# Engineering a nanobody against an Imm33 domain protein

The starting design was a 122-residue nanobody (VHH) that lay against its target with all three CDR loops and a little of its framework. The target was an Imm33 domain-containing immunity protein from Burkholderiales, possibly just one domain of it. Nothing was measured: every structure and outcome here is a computational prediction.

Target sequence: MTSLTCVATEVITTRQKPVGYAYRTAPATPTDSGWRFLSGSESEKYMNQPTHYITCVLADFALEHPDVVPLLDHPAGSAFERADASEAFEAVPLE

Starting nanobody: QVQLQESGGGLVQAGGSLRLSCAASGTSFIILFMGWYRQAPGKEREFVATIDINGRTYYADSVKGRFTISRDNAKNTVYLQMNSLKPEDTAVYYCAVEAPRSRNPRELNDYWGQGTQVTVSS

Structure prediction before any mutation:
């Protein structure tokens, strides 16, 4: 069984910050789920560093960040955000 | 805002080689993935190859061993070296890139070129 991947920012994977913004894009590779996870507070300068983007196995990521599990069955074109970890995710448009 | 300029297509005999290039301009953001897709007449667009920001490469089974993708991050340019071409490689080849999306929903996160024709004669 091929494991699907996602991309998350380094602050989530390494510093254990909660996900605050998530979106699903068209797969970039055959194993890519299309999911992209951000804390939501990354600065533009932070986002412009190549080493700040980590490819993860989606299933492993979901174990470490169970709050995203309810989002994962939504199709490409979906996006979600929340103000902090105590809030539920709300769907937002990708326009 | 992001503009993709493809080049390098053309007509070649089976067994020959071509090198496609695609330069991305109009962005100050990094590009997470750069890739190539192709579409033959009457068929759906199919994945060919992708290279991520860290240089990891991914290929469709049909081109593995014959095609090599690479990128030049300083120029925001992706290349596809196509060797041992076969008539079934005939298609319009599209460059596609993905930039990271912020909370600003007005920016698209994926961009496509207009395509370049590759024709492989037997």
């Amino acid at each position: 069984m091929t494991s699907l991947t996602c991309v998350a920012t380094e602050v989530i994977t390494t510093r254990q910050k909660p996900v605050g913004y998530a979106y699903r894009t068209a797969p970039a590779t055959p194993t890519d789920s299309g999911w992209r996870f951000l804390s939501g507070s990354e600065s533009e300068k932070y986002m412009n560093q190549p080493t700040h983007y980590i490819t993860c196995v989606l299933a492993d990521f979901a174990l470490e960040h169970p709050d995203v599990v309810p989002l994962l069955d939504h199709p490409a074109g979906s996006a979600f955000e929340r103000a902090d970890a105590s809030e539920a995710f709300e769907a937002v448009p990708l326009e | 805002q992001v503009q993709l300029q493809e080049s390098g297509g053309g007509l070649v005999q089976a067994g020959g080689s071509l090198r496609l290039s695609c330069a991305a301009s109009g962005t100050s953001f990094i590009i997470l993935f750069m890739g190539w897709y192709r579409q033959a007449p009457g068929k759906e667009r199919e994945f060919v190859a992708t290279i991520d920001i860290n240089g990891r490469t991914y290929y469709a089974d049909s081109v593995k061993g014959r095609f090599t993708i690479s990128r030049d991050n300083a120029k925001n340019t992706v290349y596809l070296q196509m060797n041992s071409l076969k008539p079934e490689d005939t298609a319009v080849y599209y460059c596609a890139v993905e930039a990271p999306r912020s909370r600003n929903p007005r920016e698209l996160n994926d961009y496509w070129g207009q395509g370049t024709q590759v024709t492989v004669s037997s």

Numbering runs sequentially along each chain rather than by an antibody scheme. In CDR1, binder I30 and L32 rested on target Y53, and binder F33 on target V7, A28 and T29. CDR2 and framework F47 covered the target's A28–P30 loop. In CDR3, binder E98 formed a salt bridge with target R36, while binder R101 and R103 reached target Y21. Each candidate carried mutations in the binder and was compared with the template, the best design up to that point.

Candidate 1. N109D changed a CDR3 asparagine that grazed target Y23 and T25. Predicted affinity fell. The aspartate found no stable partner, and hydrogen bonds from binder R56 to target T55 and from binder R101 to target Y21 disappeared. A negative charge may be unwelcome on a face that already carries acidic residues.

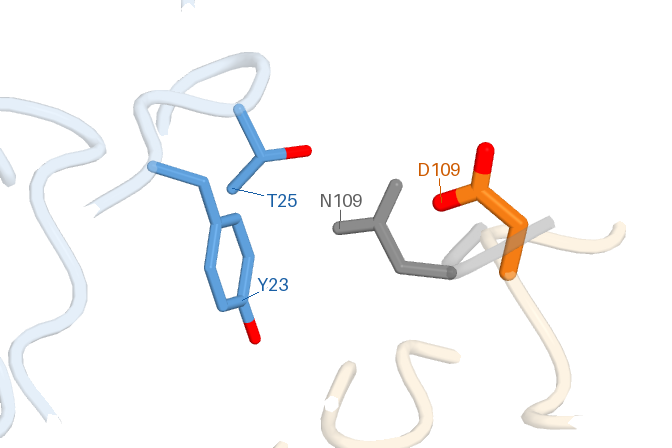
N109D beside target Y23 and T25, with the old side chain in gray, the new one in orange and target residues in blue. Only one of the repeated predictions is pictured each time, with dashes for its possible hydrogen bonds; the text goes by what most predictions agree on, which may be fewer bonds.

Candidate 2. T50W and R56N in CDR2 were combined with P100S in CDR3. The threonine had hydrogen-bonded to the backbone of target A28, the arginine to target T55, and the proline had rested on target M47 and Y53. This was a far poorer predicted binder, with no reliable placement on the target. Tryptophan may have been too bulky for the threonine's site, but the three effects could not be separated.

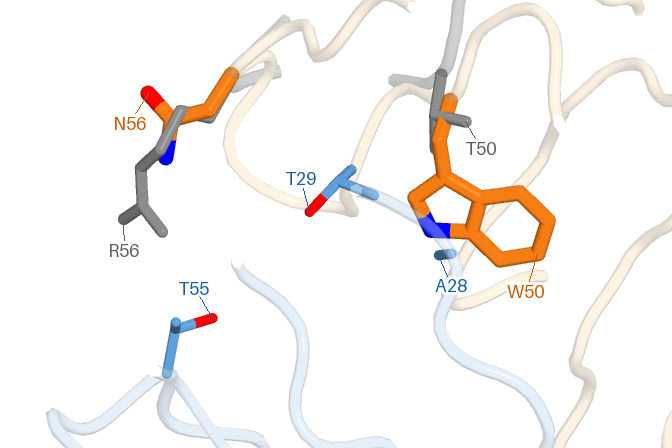
T50W and R56N with target A28, T29 and T55.

Candidate 3. F29N and L32Y replaced CDR1 residues that lay against target E44 and Y53, respectively. Predicted affinity fell steeply. The model could not settle on a binding position, so no contacts were available to explain the loss.

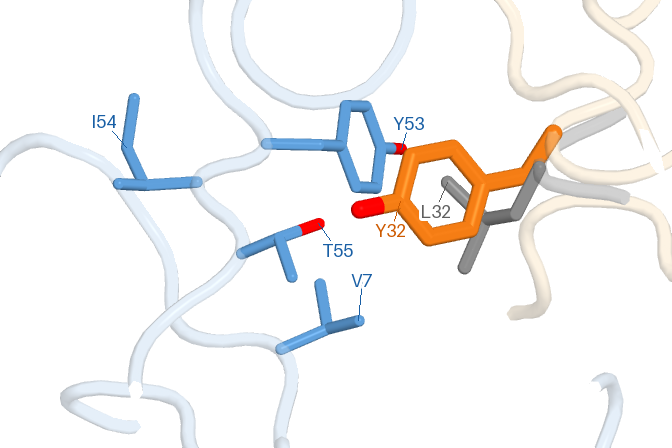
L32Y with target V7, Y53, I54 and T55.

Candidate 4. F29H and L32I revisited those positions, while Y58T shortened a CDR2 tyrosine resting on target T29. The result was a much poorer predicted binder. Binder I32 and T58 kept their partners, but the histidine only brushed target E44 and N48. Binder T50 lost its hold on target A28, and binder F33 left target T29, suggesting a loosened grip on that loop.

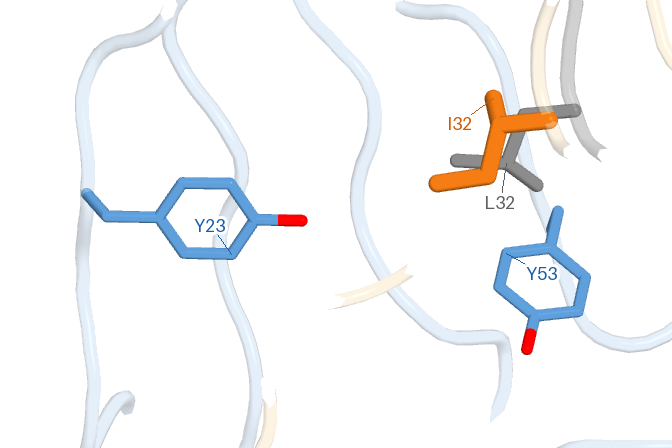
L32I with target Y23 and Y53.

Candidate 5. L32Y alone replaced the leucine lying on target Y53. Predicted affinity dropped sharply. The tyrosine touched target V7 and Y53 and hydrogen-bonded to target T55, but binder F33 lost target V7 and binder R56 lost target T55. The larger ring probably gained its contacts by displacing its neighbours, and it may also have accounted for candidate 3.

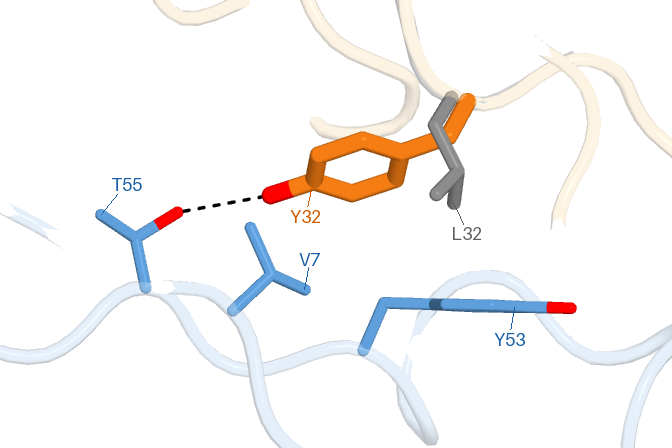
L32Y with target V7, Y53 and T55.

Candidate 6. D52G in CDR2 accompanied R101Y and R106W in CDR3. Binder D52 had grazed target T55, and binder R106 had no lasting contact. Binder R101 had hydrogen-bonded to target Y21 and Y23 and lain against target Y23 and L94. The candidate was a poorer predicted binder. Its new tyrosine merely skimmed target Y23 and M47, and the other new residues engaged nothing consistently. Losing the arginine's bonds at position 101 was a plausible cause.

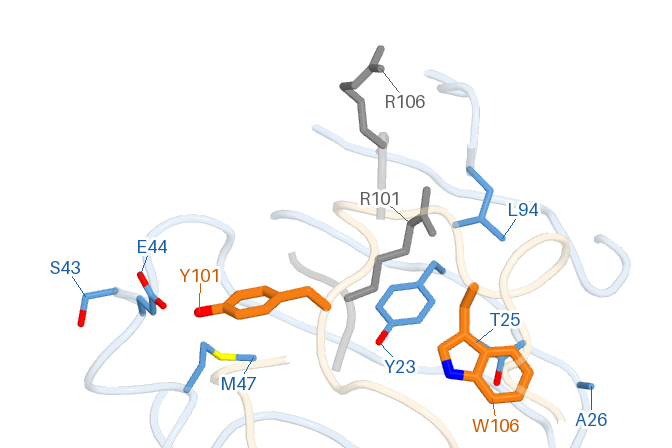
R101Y and R106W with target residues including Y23, M47 and L94.

Candidate 7. I30N replaced the CDR1 isoleucine against target N48 and Y53. R103S removed a CDR3 arginine that lay on target Y21 and bonded to the backbone of target G20 and R82. Predicted affinity fell a long way. The asparagine hydrogen-bonded to target N48 but left Y53, and the serine had no stable contact. Polar bonds may have been a poor exchange for nonpolar packing at position 30, although neither mutation was tested alone.

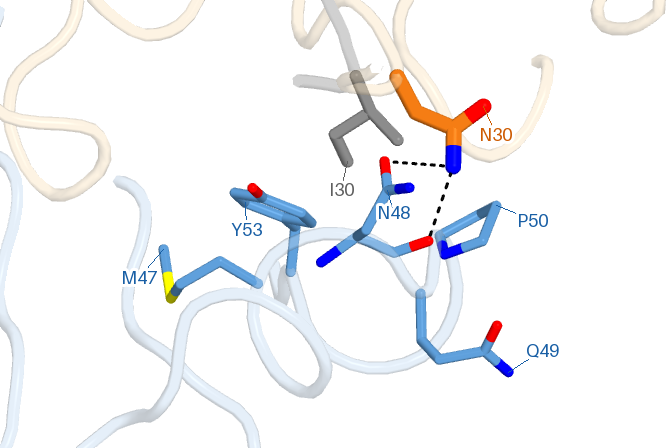
I30N with target M47, N48, Q49, P50 and Y53.

Candidate 8. F33W enlarged the CDR1 ring seated among target V7, A28 and T29. It made a far poorer predicted binder. Tryptophan retained only target A28, and binder T50 lost its bond to that residue's backbone. The site apparently had room for phenylalanine but not for a double ring.

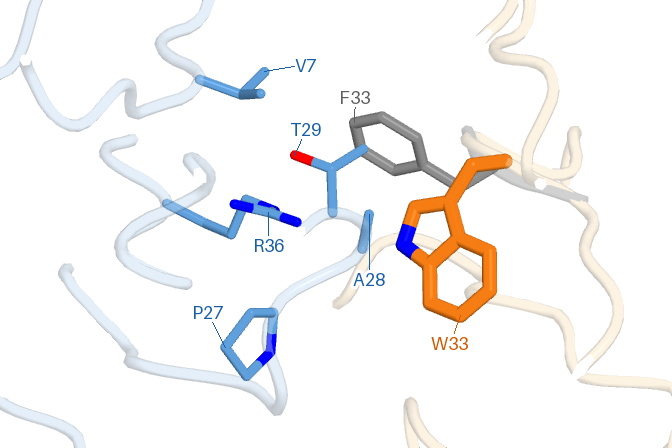
F33W with target V7, P27, A28, T29 and R36.

Candidate 9. I30M, at the contact with target N48 and Y53, was joined by S102V and L108H in CDR3. The serine had grazed target Y21, and the leucine had no regular partner. Predicted affinity rose, and this candidate became the template. Methionine lay against target N48 and P50, with a backbone hydrogen bond to N48. Valine settled on target M47, and histidine brushed target E95. Fuller coverage of the target helix at M47 and N48 probably helped, though the credit belonged to the set.

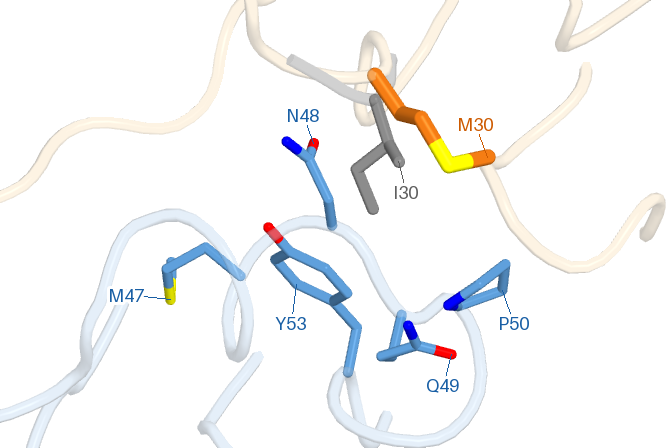
I30M with target M47, N48, Q49, P50 and Y53.

Candidate 10. F33W returned with T50E and N54I in CDR2. Binder F33 and T50 had held target A28 and T29, while binder N54 bonded to the backbone of target P50 and Y53. Predicted affinity fell greatly, and no dependable pose emerged. F33W had already been costly alone, and isoleucine could not supply asparagine's side-chain hydrogen bonds.

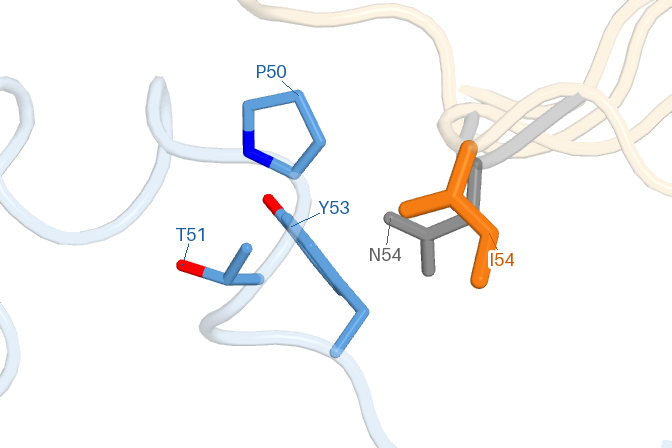
N54I, superimposed on the template's pose, with target P50, T51 and Y53.

Candidate 11. D110N neutralized a CDR3 aspartate that hydrogen-bonded to the backbone of target A26. This better predicted binder became the template. The asparagine only lightly touched target T25 and A26, so new contacts did not explain the gain. Removing a negative charge may have eased repulsion from the acidic target, in keeping with candidate 1.

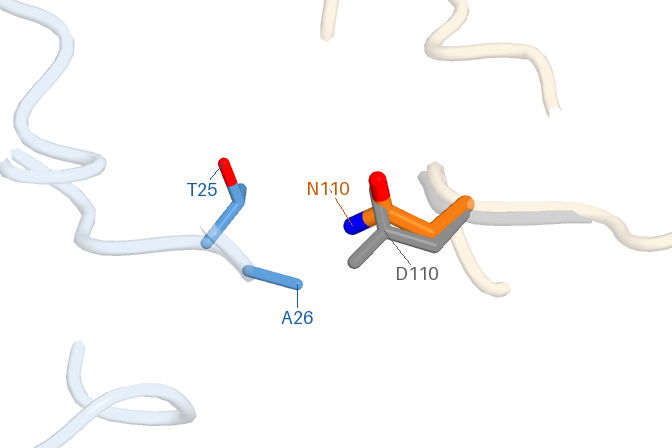
D110N with target T25 and A26.

Candidate 12. F29T removed the ring against target E44 and M47, and R101V replaced the arginine lying along target Y21, Y23 and L94. Predicted affinity declined. Threonine scarcely reached target N48. Valine touched target Y23, R36, L38, M47 and Y53, but lost the backbone bond to Y23. The broader packing apparently did not repay what the two larger residues had provided.

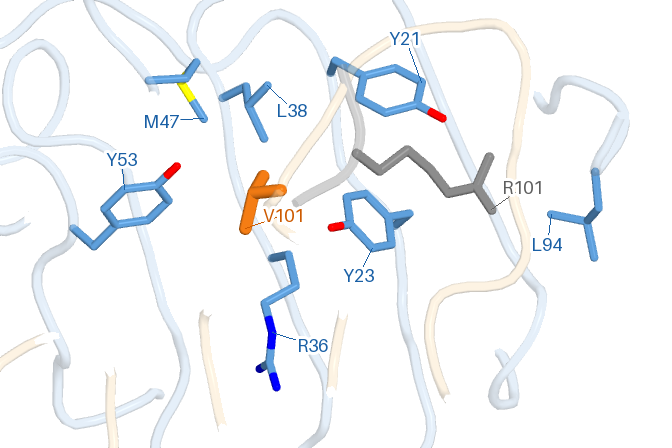
R101V with target Y21, Y23, R36, L38, M47, Y53 and L94.

Candidate 13. L32F, at the contact with target Y53, came with N104H and N109V in CDR3. The first asparagine had no stable partner, and the second grazed target Y23 and T25. The candidate was a much poorer predicted binder. Yet all three gained contacts: phenylalanine with target V7 and R36, histidine with target E81, and valine with target Y23, T25 and L94. As in candidate 5, binder F33 lost target V7, again suggesting crowding by a ring at position 32.

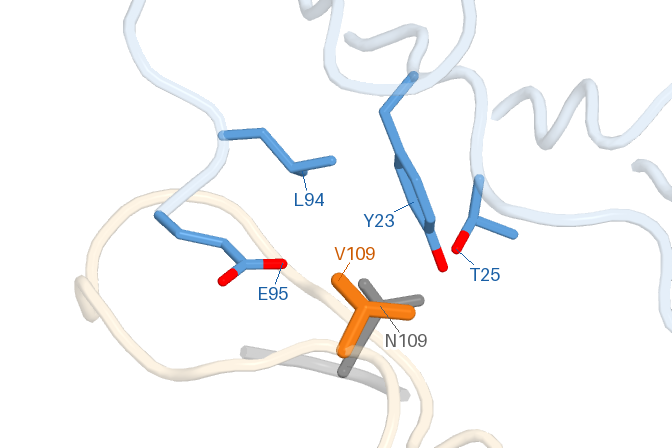
N109V with target Y23, T25, L94 and E95.

Candidate 14. P100I replaced the proline on target Y53. R103S removed the arginine's contacts with target G20, Y21 and R82, along with a salt bridge to target E81. Predicted affinity rose, making this the template. The binder shifted: serine met target E44, and isoleucine lightly touched target Y23, L38, M47 and Y53. Binder M30 reached target Y53 and binder V102 added target E44 and N48, while binder S28 and F29 left target E44. The pair probably let CDR3 reseat against the helix. R103S had also appeared in candidate 7, so its value may have depended on context.

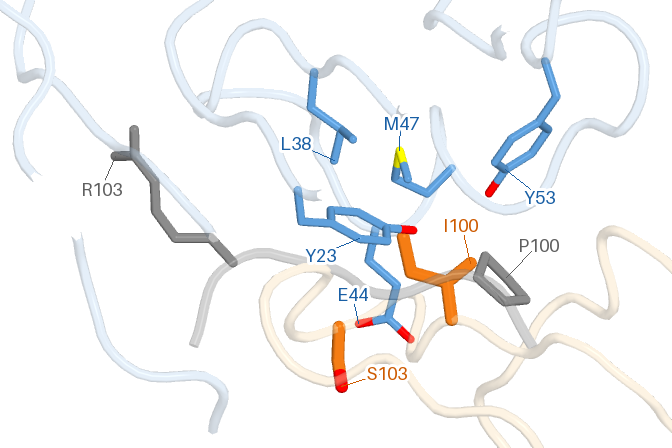
R103S and P100I with target Y23, L38, E44, M47 and Y53, the previous binder superimposed on the new pose.

Candidate 15. M30I, V102P and S103A altered the methionine on target N48, P50 and Y53, the valine on target E44, M47 and N48, and the serine on target E44. Predicted affinity held level, and the template was kept. Isoleucine lost target P50, but proline and alanine preserved their predecessors' contacts. These positions seemed tolerant of compact nonpolar replacements.

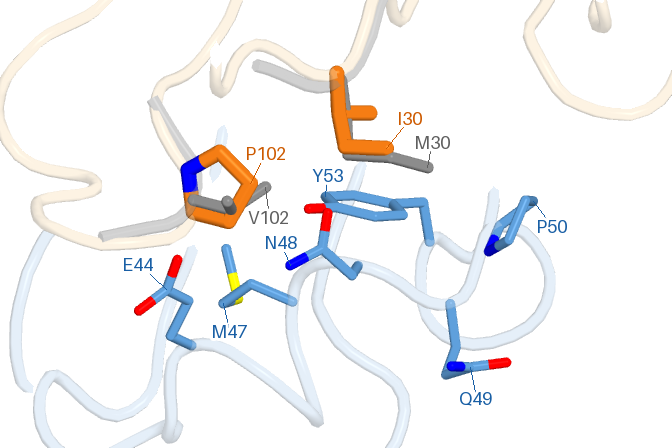
V102P and M30I with target E44, M47, N48, Q49, P50 and Y53.

Candidate 16. V102R replaced the same valine, and N110S shortened the asparagine, which by then hydrogen-bonded to target T25. The candidate was a comparable predicted binder and was not adopted. Arginine lay against target M47 and N48 without pairing with E44, and serine just touched target T25. Position 110 stayed uncharged, which perhaps mattered more than its hydrogen bond.

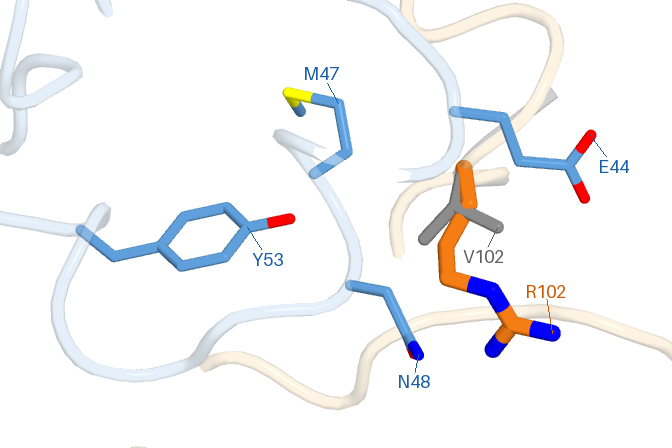
V102R with target E44, M47, N48 and Y53.

Candidate 17. M30I, again at target N48, P50 and Y53, was combined with P105I and N109G in CDR3. The proline had rested on target L38 and M47, and the asparagine had no regular partner. Predicted affinity was essentially unchanged, so the template stood. Binder I30 lost target P50, binder I105 added target G40, and glycine made no stable contact. Nonpolar coverage seemed largely preserved.

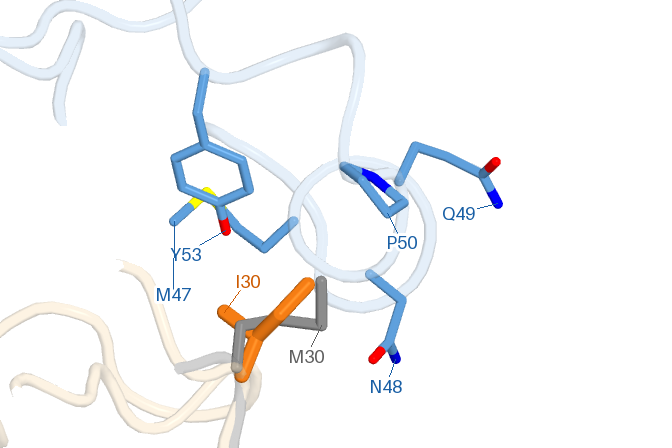
M30I with target M47, N48, Q49, P50 and Y53.

The best design was candidate 14, carrying I30M, P100I, S102V, R103S, L108H and D110N. It was a far better predicted binder than the starting nanobody, and its interface was modelled with confidence.

Final nanobody: QVQLQESGGGLVQAGGSLRLSCAASGTSFMILFMGWYRQAPGKEREFVATIDINGRTYYADSVKGRFTISRDNAKNTVYLQMNSLKPEDTAVYYCAVEAIRVSNPREHNNYWGQGTQVTVSS

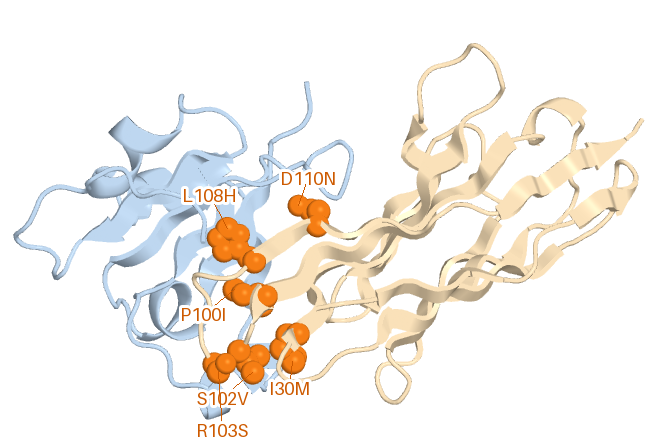
The final complex, with the target in pale blue, the binder in pale orange and side chains that differ from the start as orange spheres.

The predictions favored closely fitted nonpolar side chains at the centre of the interface: methionine or isoleucine at binder position 30 and leucine at 32 against target Y53, and phenylalanine at 33 against target V7 and A28. Binder V102 and P105 covered target M47 and tolerated some substitution, with a small residue at 103 beside target E44.

Polar contacts surrounded this core, although their individual worth was untested. Binder T50 and N54 bonded to the target backbone, binder E98 paired with target R36, binder R106 with target E81, and binder H108 bonded to target Y21. The predictions favored keeping binder R101 and leaving positions 109 and 110 uncharged. They argued against aromatic rings at 32, tryptophan at 33 and, less certainly, a polar residue at 30. Extra contacts were no advantage when they came at the expense of neighbouring ones.